# Redesigning a minibinder for a Fis family regulator

The starting design is a helical minibinder of 83 residues, set against a Fis family transcriptional regulator from Rheinheimera.

Target sequence: MKLTKTCRKIDGYIQKAVAVVEEQAKAEIEGFVSLSYTASFNHFPASLRVICLFTDDNALATAKTSGAEQLLQKWVHKQMFKVGFVLKDARNNVILQSVTDTAGTTTLN

Starting binder sequence: NEEEEEEAEAEQFAQQPPSREEIASASPRVLRRALRLIIYTFDLYLEMLEEDGGGELSEEDRKTIRRARRYIRFLARLVREKQ

A model of the two together, with the target as the first chain:
């Protein structure tokens, strides 16, 4: 299907962009753990959600007050623009979560 | 609702060149919104390049700048033609 091939190509561009952001975040943002993303290709790039995972609720709160959230938003904007995608407002695409806030806290036992 | 549809259409035009049929049916308002959007996001991209060091641009950055400038000029021409 044409949509499947196009979706795989777009997914490859997203992976390239977010990989750079993840490496920068691991090097520069205290408490950052990992980055994942979701997207609905029917409404891309507006549907892109980049989930930035932090070690705990304190690290998450610190990221929101220290400027790290804004830095992640800028990096996502830059790397997505570089691979050819215009994000209207990266604040809508970047989501910060803690390890205790994700499904991992309820499913560990 | 109609404003949400126009915004979504403008976001699509900011991503890639429309077909001839899409150009013919596109309103000047939608094209102006798309133009404003890509100019804003391109300016933000340029600011981030300056923050990253301000040194010589990589080939990938040069290609990105050329692509964006070419598309901005294209959209600007379409907006003028439909006024």
């Amino acid at each position: 299907m044409k949509l499947t091939k196009t979706c795989r190509k777009i997914d490859g561009y997203i992976q390239k962009a977010v990989a750079v952001v993840e490496e920068q975040a691991k090097a520069e943002i205290e408490g950052f753990v990992s980055l994942s993303y979701t997207a609905s290709f029917n409404h891309f790039p507006a549907s892109l959600r980049v989930i930035c995972l932090f070690t705990d609720d304190n690290a998450l709160a610190t990221a929101k007050t220290s400027g790290a959230e804004q830095l992640l938003q800028k990096w996502v904007h830059k790397q997505m623009f570089k691979v050819g995608f215009v994000l209207k407002d990266a604040r809508n695409n970047v989501i910060l979560q803690s390890v205790t806030d994700t499904a991992g806290t309820t499913t560990l036992n | 609702n109609e404003e949400e549809e126009e915004e979504a259409e403008a976001e699509q035009f900011a991503q890639q060149p429309p077909s001839r049929e899409e150009i013919a049916s596109a309103s000047p308002r939608v094209l102006r919104r798309a133009l404003r959007l890509i100019i804003y996001t391109f300016d933000l991209y340029l600011e981030m390049l300056e923050e990253d060091g301000g040194g010589e641009l990589s080939e990938e950055d040069r290609k990105t700048i050329r692509r964006a400038r070419r598309y901005i000029r294209f959209l600007a021409r379409l907006v003028r033609e439909k006024q």

Every structure and every effect on binding described here comes from calculation rather than experiment.

Binder helix 3 lies along the target helix bearing K74, H77, K78, F81 and K82. Binder residues T41, F42, Y45, T64 and A68, from helices 3 and 4, gather around target F81, while acidic side chains pair with nearby target lysines. Binder helix 1 reaches target F44, P45, V86 and K88.

Each variant is made from the best design so far, the incumbent, and compared with it. All substitutions are in the binder.

## 1. E7H, Q12D and L44E

What happens when E7H and Q12D in helix 1 are combined with L44E in helix 3?

Prediction: The variant comes out far behind, and the starting design stays. Originally, binder E7 forms a salt bridge with target K88, Q12 hydrogen bonds to the backbone of target F44, and L44 rests against target H77. The variant cannot be placed reliably, so its contacts are unknown and no single substitution can be blamed.

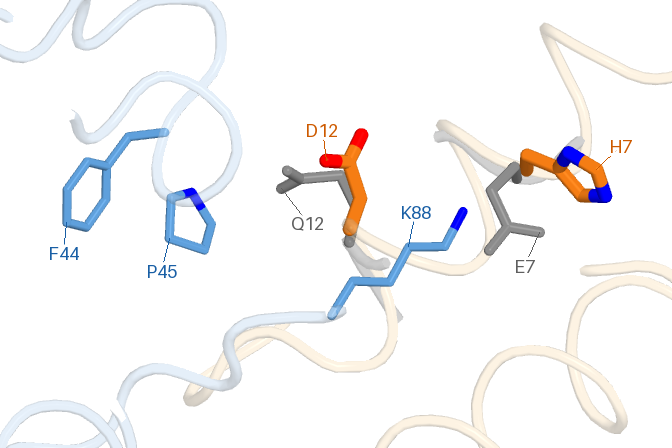
Q12D and E7H are overlaid on the earlier pose near target F44, P45 and K88, with old side chains gray, new ones orange and target residues blue. Dashes in these pictures mark polar contacts in a single prediction; some don't hold up in repeat predictions, and the text doesn't count them.

## 2. E11R, L37N and F42Y

How does the binder fare with E11R in helix 1 and L37N and F42Y in helix 3?

Prediction: A large predicted loss rules out the set. Beforehand, binder E11 touches target K88, L37 meets target V86 and K88, and F42 meets target F81. No dependable arrangement emerges afterward. A positive charge beside lysine could be responsible, as could polar groups in nonpolar packing.

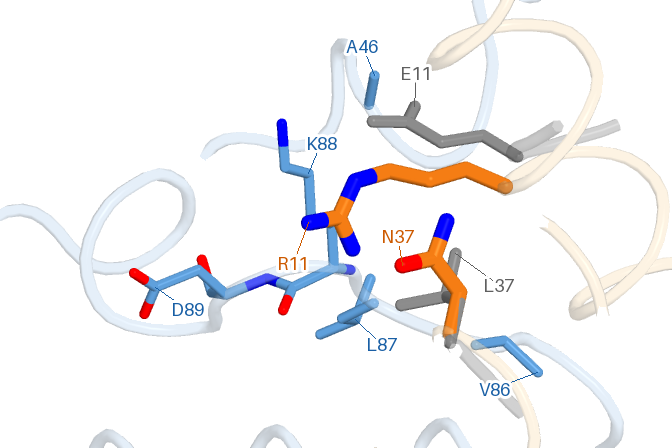
L37N and E11R are laid onto the earlier pose beside target A46, V86 and K88.

## 3. I38V, T41H and T64E

What follows from I38V and T41H in helix 3 together with T64E in helix 4?

Prediction: Predicted binding is much weaker, and the starting design remains. There, binder I38 grazes target V86, T41 fits among target H77, F81 and V86, and T64 touches target F81. The variant's position is uncertain. Larger replacements for the threonines may crowd this patch, though their effects are not separated.

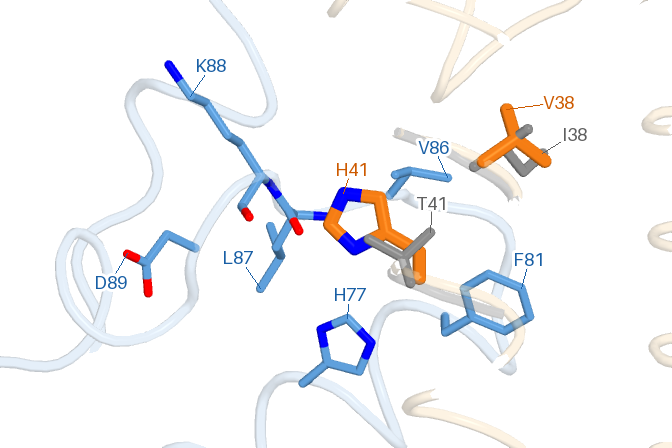
T41H and I38V are superimposed on the earlier pose near target H77, F81 and V86.

## 4. M48I

What does M48I, in helix 3, do by itself?

Prediction: It brings a large predicted gain and is carried forward. Isoleucine lies against target K74, H77 and K78, just as methionine does, so the contacts alone do not explain the result. A shorter, branched side chain may fit this surface more snugly, or give up less freedom of motion on binding.

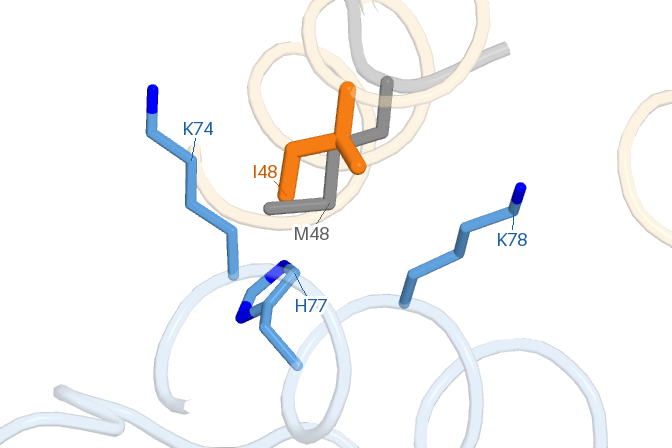
M48I is shown with target K74, H77 and K78.

## 5. R67V

Where does R67V, in helix 4, leave the design?

Prediction: It comes out behind in the prediction, so R67 stays. In the incumbent, arginine hydrogen bonds to the backbone of target F81 and K82, whereas valine makes no lasting contact. Backbone carbonyls near the end of a helix are often free to accept hydrogen bonds, which probably suits a long, positively charged donor.

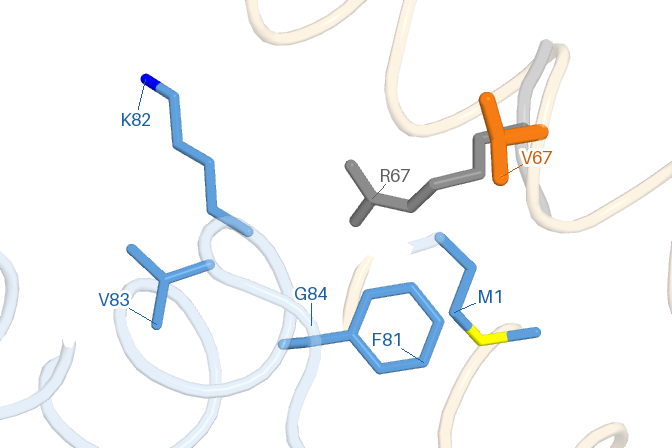
R67V appears beside target F81, K82, V83 and G84.

## 6. D61T

How does the design respond to D61T in helix 4?

Prediction: The predicted loss is large, and D61 is kept. Aspartate forms a salt bridge with target K82, while the threonine variant has no trustworthy placement. Threonine is similar in size but neutral, suggesting that the negative charge matters here.

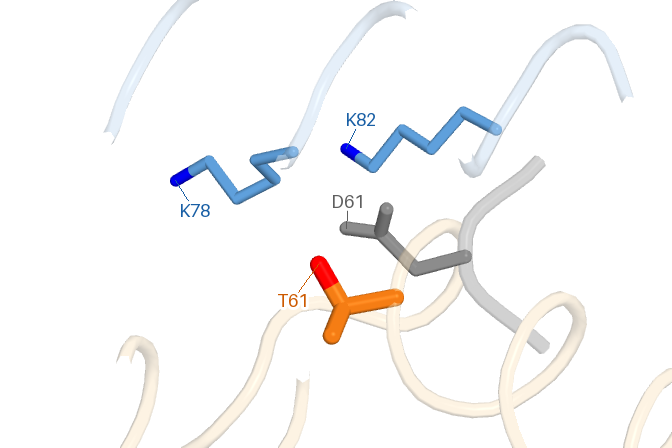
D61T is drawn with target K78 and K82.

## 7. T41V

What is the effect of T41V, which exchanges a hydroxyl for a methyl group in helix 3?

Prediction: Predicted binding is weaker, and threonine remains. Both residues touch target H77, F81 and V86, and both use their backbone to hydrogen bond to that histidine. The unchanged contacts leave the loss unexplained, though the hydroxyl may suit the partly polar surroundings better.

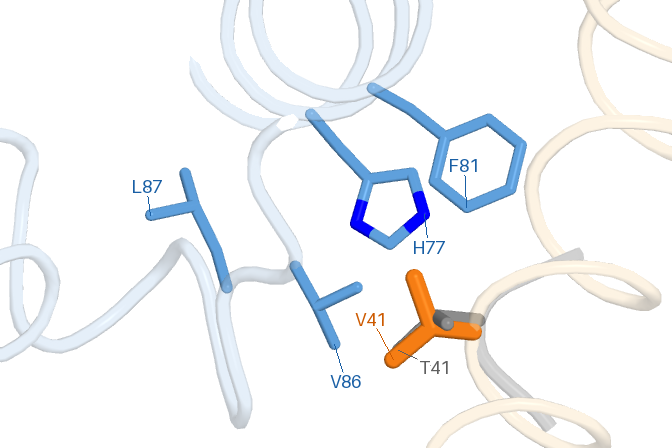
T41V is shown among target H77, F81 and V86.

## 8. F42M, D52F and E60Y

How do F42M and D52F in helix 3 perform alongside E60Y in helix 4?

Prediction: Together they fall far behind in the prediction and are dropped. In the incumbent, F42 meets target F81, D52 pairs with target K78, and E60 pairs with target K16 and K82. The variant yields no reliable complex. Removing two acids opposite lysines is a plausible cause, but losing the ring at binder position 42 may contribute.

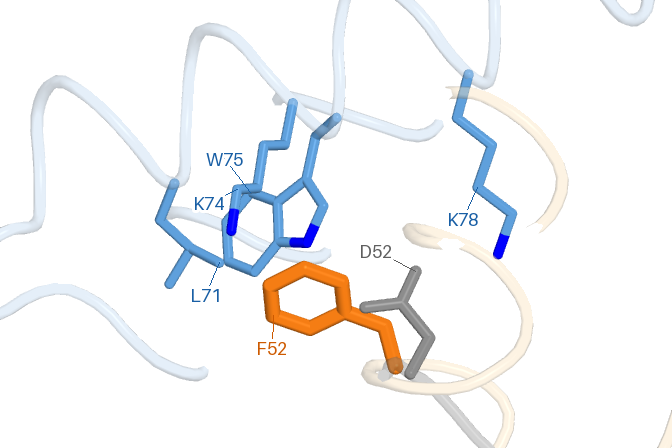
D52F is overlaid on the earlier pose near target K74, W75 and K78.

## 9. E7D, Y45M and E60S

What results from E7D, Y45M and E60S, in helices 1, 3 and 4 respectively?

Prediction: The result is a large predicted loss, and the incumbent holds. Its Y45 spreads across target K78, F81 and K82, while its E7 pairs with target K88 and its E60 with target K16 and K82. How the variant sits is unresolved. Lost aromatic surface and poorer charge pairing could both play a part.

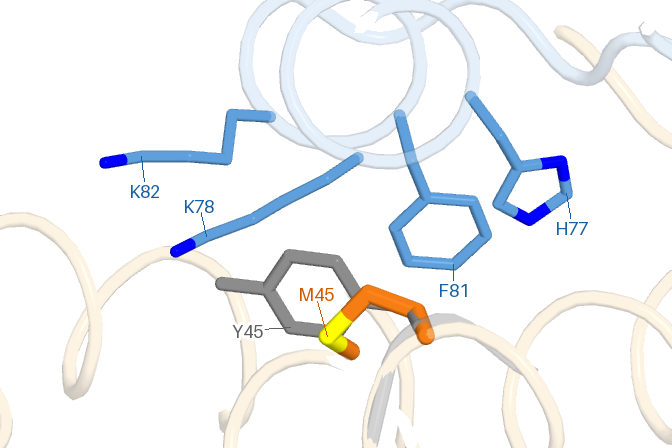
Y45M is laid onto the earlier pose with target K78, F81 and K82.

## 10. A68F

What happens with A68F in helix 4?

Prediction: Predicted binding is far weaker, so alanine stays. Alanine touches target F81. Phenylalanine touches both target F81 and V86, but binder L37 loses its contact with that valine. The ring seems to gain its extra reach by disturbing the packing of a neighbor.

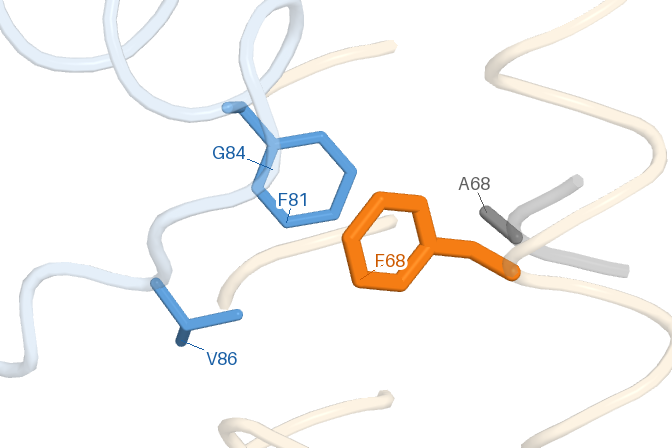
A68F appears with target F81, G84 and V86.

## 11. Q16W

How does Q16W, in the loop after helix 1, compare with the incumbent?

Prediction: It shows a predicted loss and is set aside. Glutamine only brushes target G84. Tryptophan lies against target F81 and G84 and adds a hydrogen bond between its backbone and the glycine's. However, binder R67 loses its hydrogen bond to the backbone of target K82, so the disruption may outweigh the new contacts.

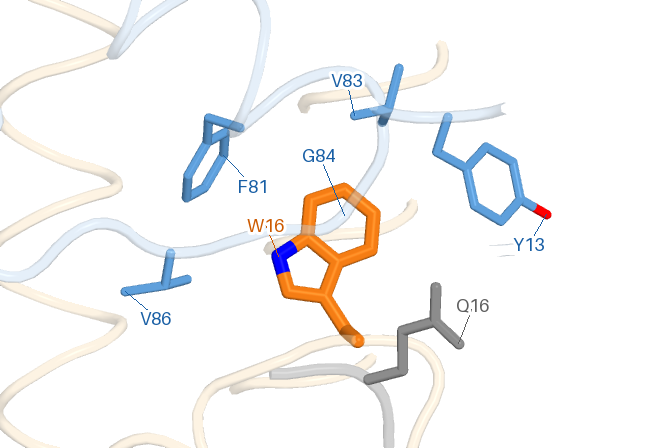
Q16W is drawn near target F81, V83 and G84.

## 12. L37Y

What does L37Y do in helix 3?

Prediction: The variant trails far behind in the prediction, and leucine is retained. Leucine contacts target V86 and K88, but tyrosine keeps only the lysine, and binder T41 loses contact with target F81. The larger, flat side chain probably fits poorly and unsettles the adjacent turn of the helix.

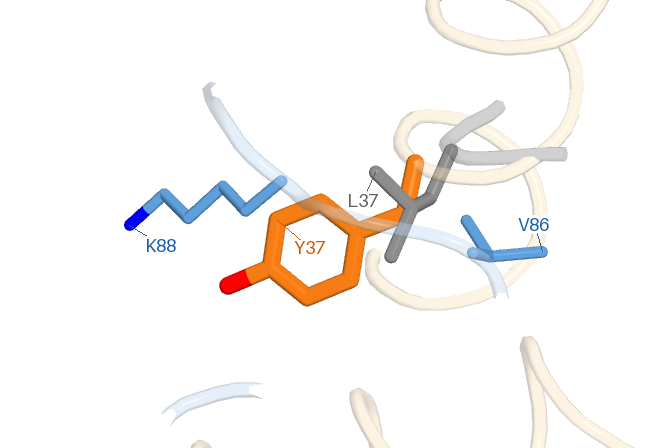
L37Y is shown beside target V86 and K88.

## 13. E7D, I38V and F42L

What comes of shrinking side chains in helices 1 and 3 through E7D, I38V and F42L?

Prediction: Predicted binding weakens, and none is adopted. The salt bridge from binder position 7 to target K88 fades to a glancing contact, and position 38 loses its light touch on target V86. Leucine at binder position 42 still meets target F81. Reduced reach is a reasonable explanation, although the cost cannot be divided among the three.

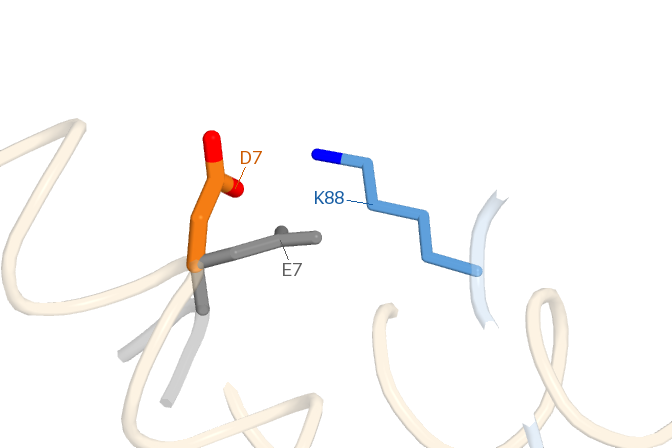
E7D is drawn with target K88.

## 14. D61Y

How does the binder fare with D61Y in helix 4?

Prediction: A large predicted loss leaves the incumbent in place. Tyrosine cannot reproduce aspartate's salt bridge to target K82, and the variant has no well-defined pose. With both a small and a large neutral replacement faring badly, lost charge is the simplest shared explanation.

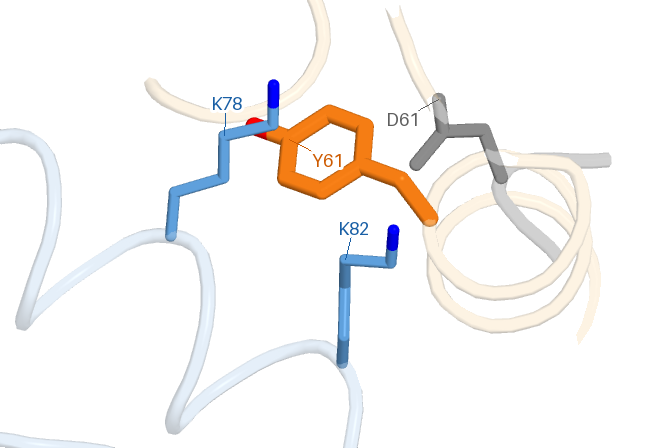
D61Y is superimposed on the earlier pose near target K78 and K82.

## 15. A68M

What is the outcome of A68M in helix 4?

Prediction: It lands far behind in the prediction and is discarded. Methionine keeps alanine's contact with target F81, but binder L37 parts from target V86, and binder R67 loses its hydrogen bond to the backbone of target K82. Taken with A68F, this suggests too little room for a large side chain, even a flexible one.

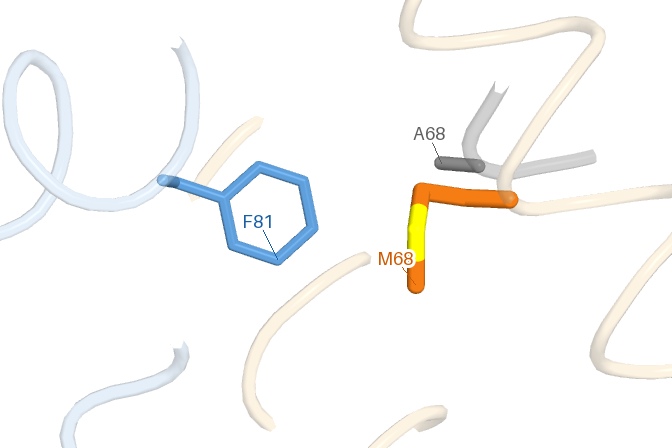
A68M appears next to target F81.

## 16. Q12R, Q15S and Y71R

What happens when Q12R and Q15S in helix 1 join Y71R in helix 4?

Prediction: The variant comes out ahead in the prediction and becomes the incumbent. Binder position 12 gives up its hydrogen bond to the backbone of target F44 and only skims target F44 and P45. Binder position 15 keeps its hydrogen bond to the backbone of target V86, while its packing shifts from target P45 and V86 to P45 and F85. Neither residue at binder position 71 makes a persistent contact.

Elsewhere, binder E11 gains contacts with target P45 and A46 and a hydrogen bond to the backbone of target K88, while binder E7 loses its salt bridge to that lysine. Helix 1 may settle more favorably, but no one substitution can take the credit.

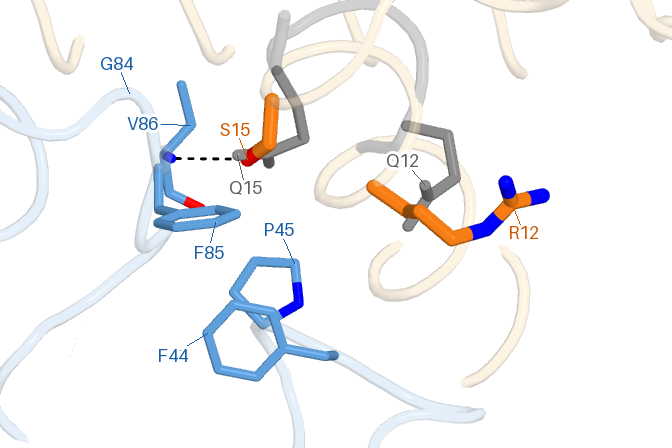
Q15S and Q12R are shown with target F44, P45, F85 and V86.

## 17. P17L

How does the design respond to P17L in the loop after helix 1?

Prediction: Predicted binding is stronger, and the substitution is kept. Proline has no regular contact with the target, whereas leucine nestles against target I10 and F44. Covering this hydrophobic patch probably helps, though other contacts also shift. Binder E7 regains its salt bridge to target K88, and binder R71 meets target G84. Meanwhile, binder S15 leaves target P45, and binder D52 loses a salt bridge to target K74.

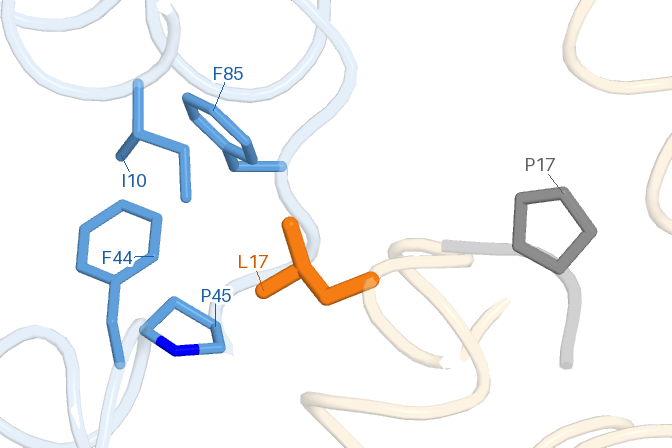
P17L is shown near target I10, F44, P45 and F85, with the old binder laid onto the new pose.

## What the target wants from a binder

The best design carries Q12R, Q15S, P17L, M48I and Y71R. It comes out far ahead of the start in the prediction, and its interface is modelled with confidence.

Final binder sequence: NEEEEEEAEAERFASQLPSREEIASASPRVLRRALRLIIYTFDLYLEILEEDGGGELSEEDRKTIRRARRRIRFLARLVREKQ

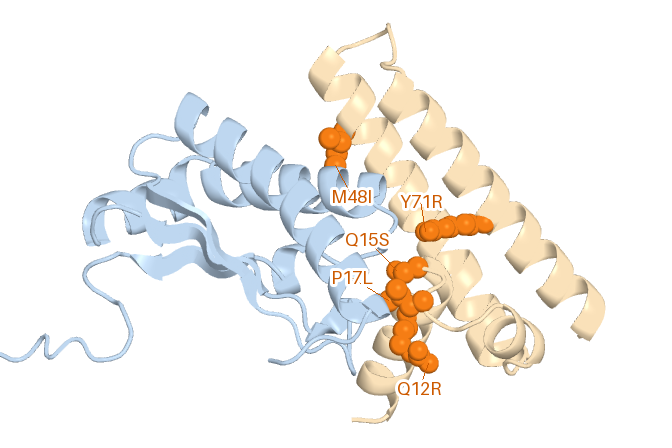
The whole final complex is shown with the target pale blue, the binder pale orange and side chains that differ from the start as orange spheres.

The predictions favor a closely fitted center over target H77, F81 and V86. In the binder, that means leucine at 37, threonine at 41 and a small alanine at 68. Isoleucine at 48, against target K74, H77 and K78, gives the clearest predicted gain. The binder's aromatic F42 and Y45 also cover target F81, although they are changed only in combinations.

Around this center, the predictions favor acids facing target lysines, most clearly binder D61 opposite target K82, and a long hydrogen bond donor, binder R67, reaching the target backbone. They also favor a hydrophobic leucine at binder position 17, beside target I10 and F44. Binder R12, S15 and R71 are supported only as a set.

The predictions argue against bulky replacements at binder positions 16, 37 and 68, and against removing the charge at 61 or the donor at 67. On this surface, an added contact can still bring a predicted loss when it disturbs the fit around target F81, K82 and V86.